# Reading the interface between a minibinder and a DUF2267 protein

The starting design is a helical minibinder of 72 residues. It rests its second and third helices, and the loop between them, against its target, a DUF2267 domain-containing protein.

Target sequence: MRAVTIPMEYRQASADFDRFIVDARDIAALQTTNQAYTMVQAVLYTFRRRLEISDALLFANALPPVLRAIFVADWDLEEPTLPFSERRAMTREVQAFRGNHNVSPETAIADVAAALRRNVDKTLLDRVLARLPAGAVDFWRASSE

Starting design: MSEEDREIANIMAQVQKAIDAGDFESAYFFYLKAADKIIKVYPDKDSKSAKEFLKEINKLGKQLKKLYEKLN

Predicted starting complex, target first:
């Protein structure tokens, strides 16, 4: 693929994602961006499990391009939704993702939320979250409460 | 089939064409574009169509991953 054929938006998408993943790594005190990638994936997919398809797509509109693609990947669309639960229980789901390849901390959801809020339009994110089911706003709170 | 549905299908065809040609960079670009178009169009549209396109994009994503692994 030649660089001339790629719109600037998608060239910028890689740089934006790299910045996001470095932020997530540093906030979570992880050693590698690969570890951060797995953590981000786990948090996004744990959140996605709580959403009907239309709500998931509404949320994805608040994400930058690479995260949008990750969010809709590896999706079992026939899987029933789960309710939002206590953060501790959802964090265990995050930590169980991909087993041995996942070293996400107990703060993972808050850490990814903090990284996301640094890297998206916060006003848009909060507006979108307010339209989602109860629990969505609290899920993406950057504090580990 | 709506005009937006035809656009999405055309982008997905471009992903497949690039995968078949072994052109990872083009395939990845069109994959991001397809995902973006689905996400921007379908909160406002028939969820059945969205589900069908999401299933297809997931299939293309798996093929794209296999292509990446083969080239690297």
């Amino acid at each position: 693929m030649r660089a001339v054929t790629i719109p600037m938006e998608y060239r910028q998408a890689s740089a934006d994602f790299d910045r996001f993943i470095v932020d997530a790594r540093d906030i979570a005190a992880l050693q590698t961006t690969n570890q951060a990638y797995t953590m981000v994936q786990a948090v996004l997919y744990t959140f996605r499990r709580r959403l009907e398809i239309s709500d998931a797509l509404l949320f994805a509109n608040a994400l930058p391009p690479v995260l949008r693609a990750i969010f809709v990947a590896d999706w079992d669309l026939e899987e029933p939704t789960l309710p939002f639960s206590e953060r501790r229980a959802m964090t265990r789901e995050v930590q169980a993702f991909r087993g041995n390849h996942n070293v996400s901390p107990e703060t993972a959801i808050a850490d990814v939320a903090a990284a996301l809020r640094r890297n998206v339009d916060k006003t848009l994110l909060d507006r979108v979250l307010a339209r989602l089911p109860a629990g969505a706003v609290d899920f993406w709170r950057a504090s580990s409460e | 089939m709506s005009e937006e549905d035809r656009e999405i299908a055309n982008i997905m065809a471009q992903v497949q064409k690039a995968i078949d040609a072994g052109d990872f960079e083009s395939a990845y670009f069109f994959y991001l574009k397809a995902a973006d178009k689905i996400i921007k169009v379908y909160p406002d549209k028939d969820s059945k169509s969205a589900k069908e396109f999401l299933k297809e994009i997931n299939k293309l994503g798996k093929q794209l991953k296999k292509l990446y692994e083969k080239l690297n």

Binder helix 2 runs from the target's Pro7 and Tyr10 across a helical surface that includes Ala60, Arg68, Ala69 and Val72. The loop passes the target's Leu57, and helix 3 lies along the target stretch from Ala73 to Glu78.

All structures here are predicted, and every effect comes from comparing computed assessments of the interface, with nothing measured in the laboratory. Each variant is made from the best design so far, called the reference, and judged against it.

## Helix 2 and helix 3

Q: The binder's Ala35, in helix 2, sits against the target's Ala69. What does A35R do?

A: The modelled interface deteriorates sharply, and the binder can no longer be placed reliably. A long, charged side chain probably cannot fit where a methyl group meets the target helix.

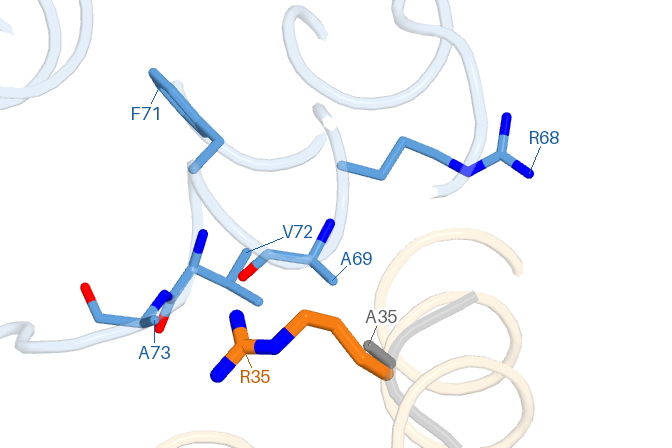
A35R is laid onto the reference pose near target Arg68, Ala69 and Val72, with the old side chain gray, the new one orange and target residues blue. The close-ups each come from a single predicted structure, whose polar contacts are dashed; only those that persist from model to model count as bonds in the text.

Q: In helix 3, the binder's Lys51 lies against target Ile53 and Leu77 and forms a salt bridge with Glu78. How does K51S fare?

A: It scores level with the reference, which is retained. Serine loses the salt bridge and only grazes the hydrophobic residues, suggesting that the lysine's contacts contribute little.

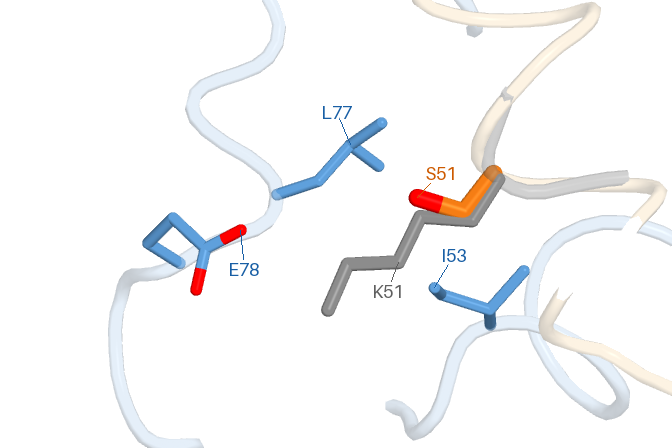
K51S is shown with target Ile53, Leu77 and Glu78.

Q: The binder's Asp36, in helix 2, forms a salt bridge with target Arg68. What follows from D36S?

A: The modelled interface improves, and this variant becomes the reference. Ser36 hydrogen-bonds to the same arginine. A small neutral partner may fit this spot more easily than a carboxylate, which is costly to strip of water.

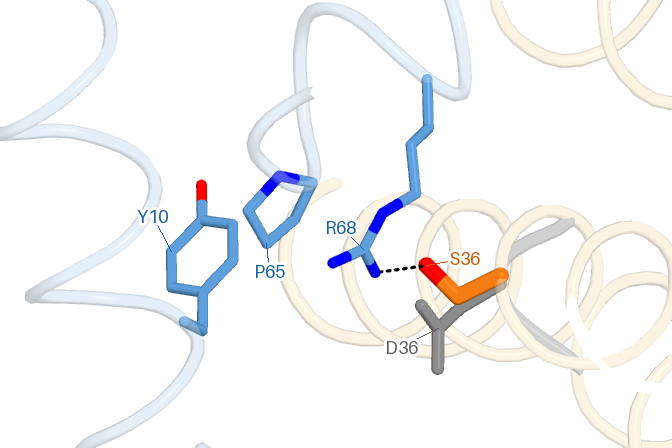
D36S is shown with target Tyr10, Pro65 and Arg68.

Q: The binder's Ile39 nestles among target Leu57, Ala60, Asn61, Arg68 and Val72, and its backbone hydrogen-bonds to Asn61. What is the effect of I39N?

A: The predicted effect is strongly negative, with no dependable pose for the complex. Asparagine is similar in size, but its amide is probably a poor match for a pocket lined largely with hydrocarbon.

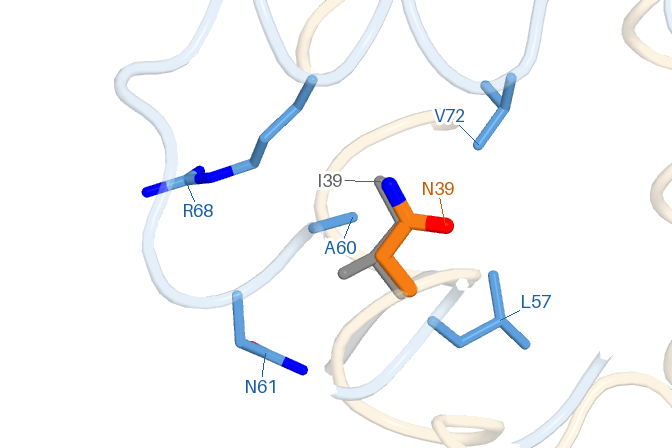
I39N is laid onto the reference pose among target Leu57, Ala60, Asn61, Arg68 and Val72.

Q: At the end of helix 2, the binder's Tyr42 only brushes target Leu57. How does Y42I compare?

A: It scores far below the reference. Ile42 does pack against Leu57, but the binder's Pro43 loses its contacts with target Leu57 and Leu58. The tyrosine may help set the shape of the helix end and the adjoining loop.

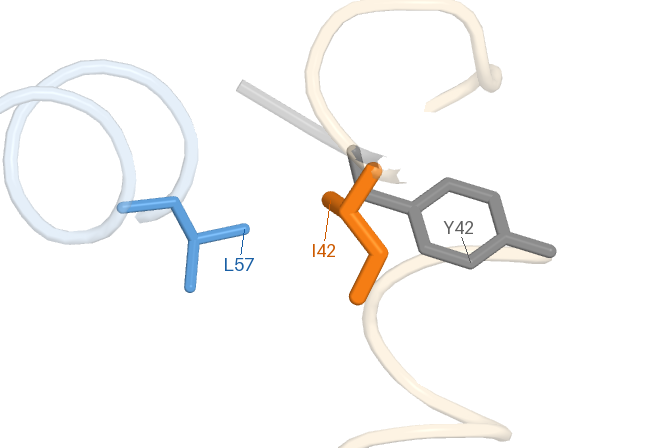
Y42I is shown beside target Leu57.

Q: From helix 3, the binder's Leu54 reaches target Leu57, Val72, Trp75 and Leu77. What happens with L54K?

A: The modelled interface deteriorates greatly, and the binder's position becomes uncertain. The likely cause is a charge pushed into a hydrophobic cluster, where it would give up water with little in return.

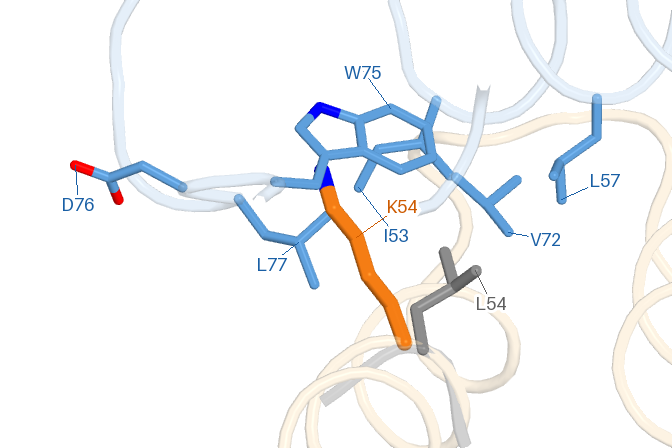
L54K is laid onto the reference pose near target Leu57, Val72, Trp75 and Leu77.

Q: I39W puts an aromatic side chain where the binder's Ile39 meets target Ala60, Val72 and their neighbours. What is the result?

A: The variant scores far below the reference and has no trustworthy pose. Tryptophan is hydrophobic, but its broad, rigid rings probably exceed the available space.

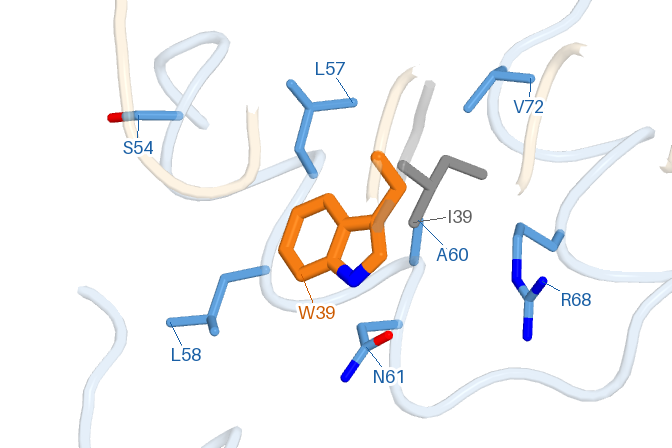
I39W is shown with target Leu57, Ala60, Asn61, Arg68 and Val72.

Q: The binder's Asn58, in helix 3, touches target Ala73 and hydrogen-bonds to the backbone of Asp74 and Trp75. What does N58S do?

A: The predicted effect is large and negative. Serine keeps the hydrogen bonds but loses the Ala73 contact. Elsewhere, binder Pro43 leaves target Leu57 and Leu58, binder Tyr31 gains a hydrogen bond to the backbone of target Ala69, and binder Lys65 approaches the like-charged target Arg98. Perhaps the whole binder shifts to let the shorter side chain reach.

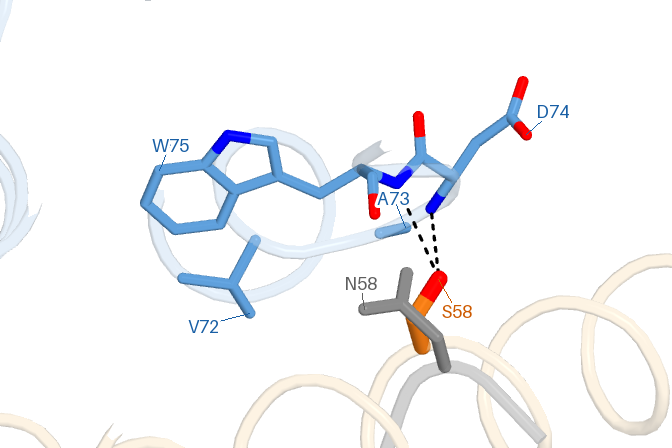
N58S is shown with target Ala73, Asp74 and Trp75.

## The connecting loop and the helices on either side

Q: The binder's loop residue Asp46 has no consistent contact with the target. How does D46W fare?

A: It scores below the reference. Trp46 settles against target Ile53 and Leu57, while binder Lys51 loses touch with Ile53. Since K51S weakens that same contact without cost, the contacts do not readily explain the decline.

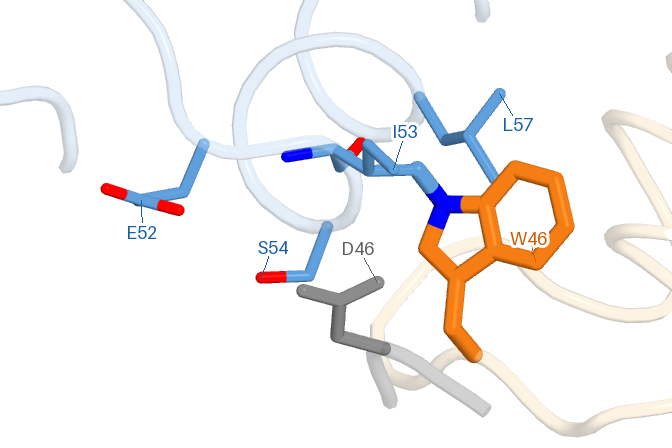
D46W is shown with target Ile53, Ser54 and Leu57.

Q: The binder's Asn58 sits by target Ala73 and bonds to the backbone of Asp74 and Trp75. What comes of N58W?

A: The modelled interface deteriorates severely, leaving no reliable placement. An indole is probably too bulky here and cannot reproduce the hydrogen-bonding geometry of asparagine.

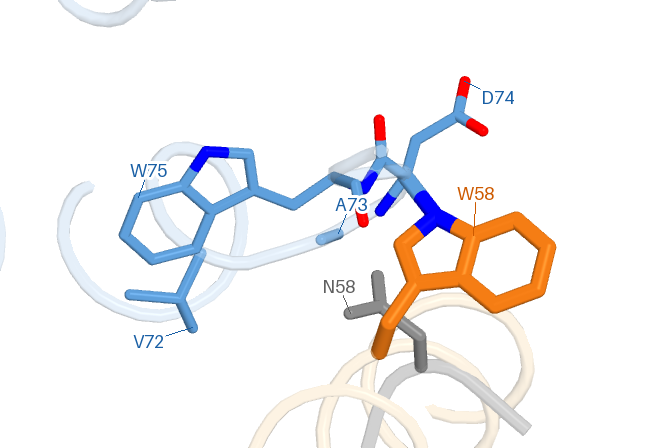
N58W is shown with target Val72, Ala73, Asp74 and Trp75.

Q: Target Arg68 is among the residues around the binder's Ile39, along with Leu57, Ala60, Asn61 and Val72. What does I39D do?

A: Its predicted effect is strongly negative, and the pose is unresolved. The nearby arginine apparently cannot compensate for burying a carboxylate and giving up hydrophobic packing.

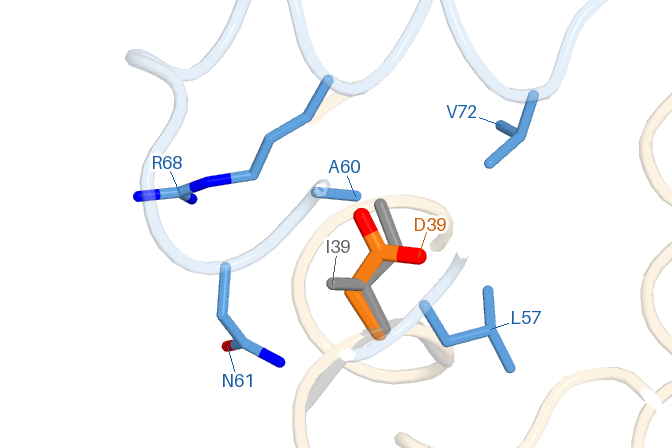
I39D is laid onto the reference pose among target Leu57, Ala60, Asn61, Arg68 and Val72.

Q: Asp44, in the binder's loop, makes no lasting contact with the target. What happens with D44G?

A: The modelled interface improves greatly, and the reference now carries D36S/D44G. Gly44 forms a backbone-to-backbone hydrogen bond with target Ser54, although binder Pro43 loses contact with target Leu57. Glycine allows backbone angles that other residues disfavor, which may let the loop turn toward its new partner.

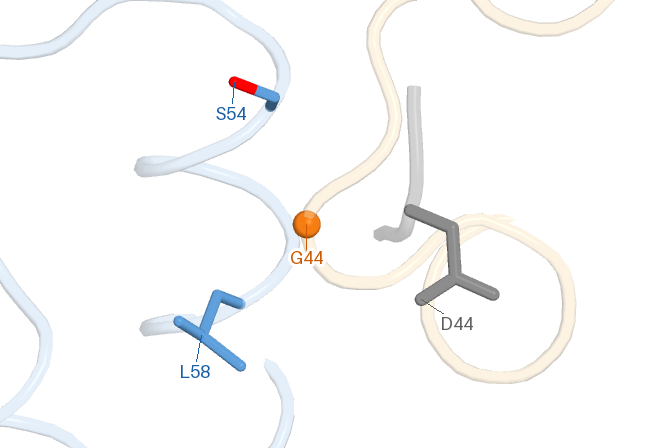
D44G is shown with target Ser54 and Leu58.

Q: In this reference, the binder's Tyr42 still just grazes target Leu57. How does Y42L compare?

A: It scores far below the reference. Leu42 packs against Leu57, and binder Phe29 and Lys33 gain contacts with target Ile6 and Tyr10, respectively. Meanwhile binder Tyr28, Tyr31 and Pro43 lose theirs with target Tyr10, Ala69 and Leu58. As with isoleucine, closer local packing seems unable to replace a structural role of the tyrosine.

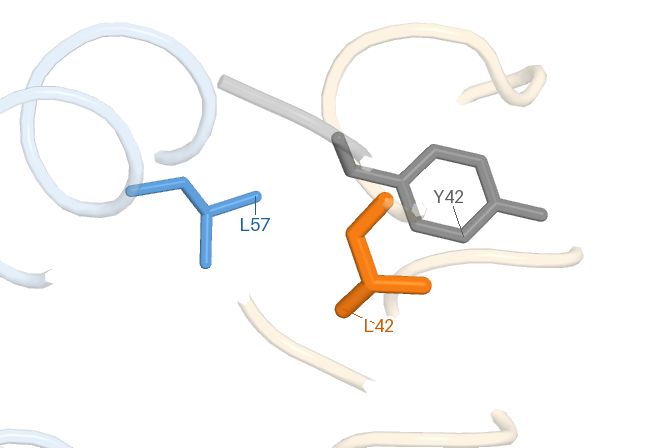
Y42L is shown beside target Leu57.

Q: The binder's Ile39 now contacts target Ala60, Asn61, Arg68 and Val72. What is the effect of I39Q?

A: The modelled interface deteriorates steeply, and no convincing pose emerges. Glutamine has more reach than asparagine, but it too presumably brings a polar group into a site suited to a nonpolar one.

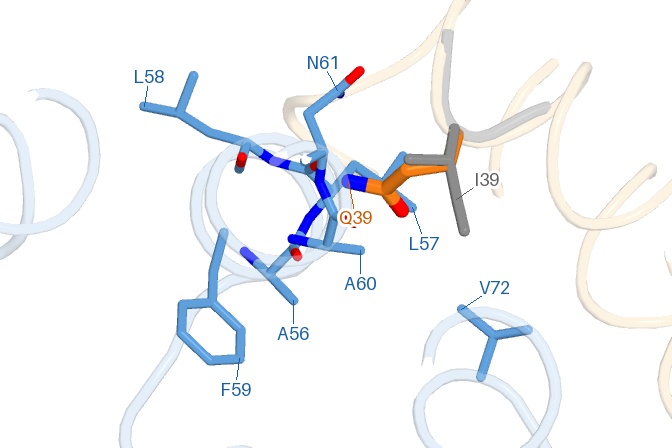
I39Q is laid onto the reference pose near target Leu57, Ala60, Asn61 and Val72.

Q: At the start of the loop, the binder's Pro43 rests on target Leu58. What does P43A do?

A: The predicted effect is positive, making D36S/P43A/D44G the reference. Ala43 touches target Asn61 as well as Leu58. Binder Ile39, Phe29 and Lys33 gain contacts with target Leu57, Ile6 and Tyr10, respectively, while binder Glu25, Tyr28 and Tyr31 lose theirs with Ile6, Tyr10 and Ala69. Removing the proline ring may free the loop and helix 2 to settle differently.

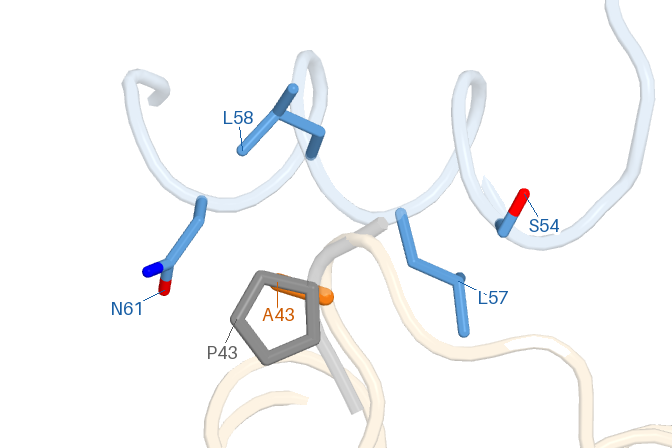
P43A is shown with target Ser54, Leu57, Leu58 and Asn61.

## The target's N-terminal segment

Q: The binder's Lys33, in helix 2, leans on target Tyr10. How does K33T fare?

A: The modelled interface rates about the same, and the substitution is not kept. Thr33 has no persistent target contact, so the lysine's touch on the ring appears dispensable.

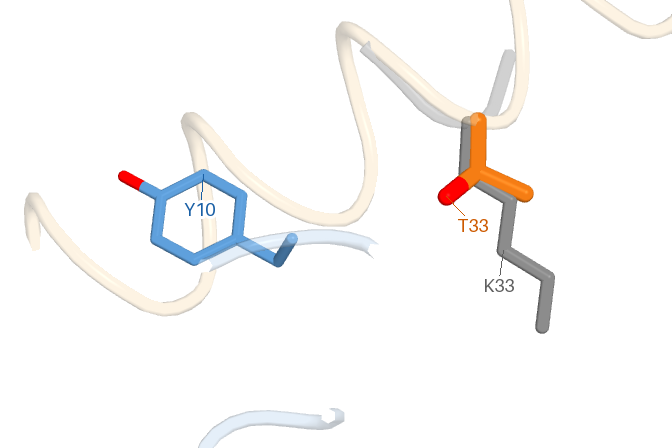
K33T is shown beside target Tyr10.

Q: Early in helix 2, the binder's Ser26 has no regular partner on the target. What follows from S26A?

A: The predicted effect is neutral, and the reference stands. Ala26 meets target Val4, but a small contact at the rim probably buries too little surface to matter.

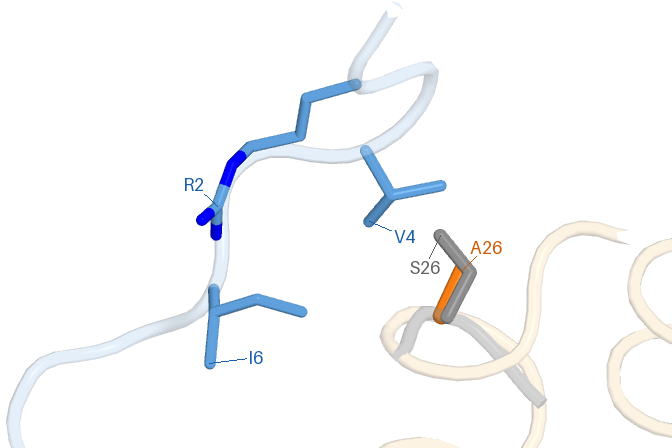
S26A is shown with target Arg2, Val4 and Ile6.

## The target backbone at Asp74

Q: The binder's Asn58 now touches target Ala73 and hydrogen-bonds to the backbone of Asp74. What happens with N58D?

A: It scores on a par with the reference, so asparagine stays. Asp58 keeps the hydrogen bond, loses the Ala73 contact and lies near the like charge of target Asp74. Set beside the serine and tryptophan variants, this suggests that size and hydrogen-bonding reach matter more here than charge.

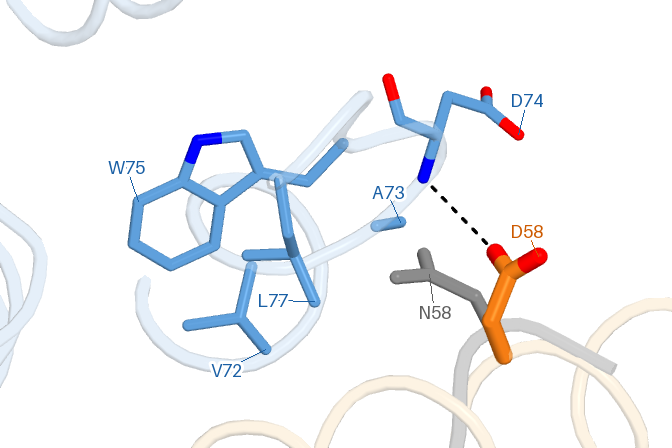
N58D is shown with target Ala73, Asp74 and Trp75.

## The whole interface

The best design overall is D36S/P43A/D44G. It scores far above the start, and its interface is predicted with confidence.

Final design: MSEEDREIANIMAQVQKAIDAGDFESAYFFYLKAASKIIKVYAGKDSKSAKEFLKEINKLGKQLKKLYEKLN

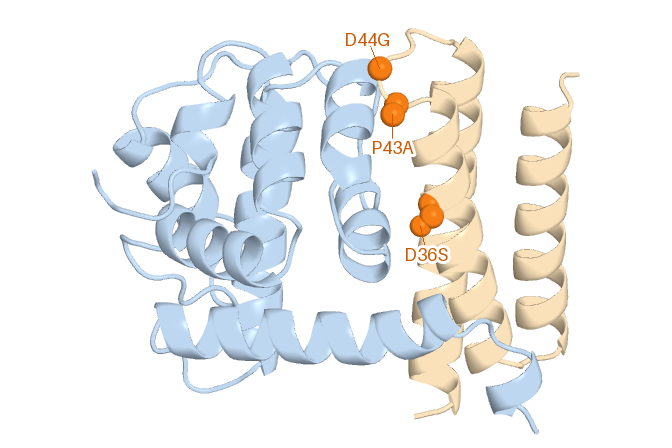
The final complex is shown with the target pale blue, the binder pale orange and the side chains changed by D36S/P43A/D44G as orange spheres.

The predictions favor a closely fitted hydrophobic centre. Binder Ile39 and Leu54 supply medium-sized aliphatic side chains around target Leu57 and Val72, and binder Ala35 supplies a small one against target Ala69. Polar, charged or very large residues at binder position 39 are best avoided, as are lysine at 54 and arginine at 35.

Around that centre, they favor compact polar groups: serine at binder position 36 facing target Arg68, and asparagine or aspartate at 58 facing the backbone of target Asp74, where serine and tryptophan both fare badly. In the binder's loop, alanine at 43 and glycine at 44 suit the approach to target Leu58 and Ser54, whereas tryptophan at 46 is disfavored. The binder's Tyr42 is preferred to isoleucine or leucine despite its faint contact.

The rim appears more tolerant. Binder Phe29 and Leu32 cover target Tyr10 and binder Lys55 pairs with target Glu78, though no variant tests them, while the substitutions at binder positions 26, 33 and 51 change little. On this target, the predictions reward a snug centre and a well-placed loop more than added contacts at the edge.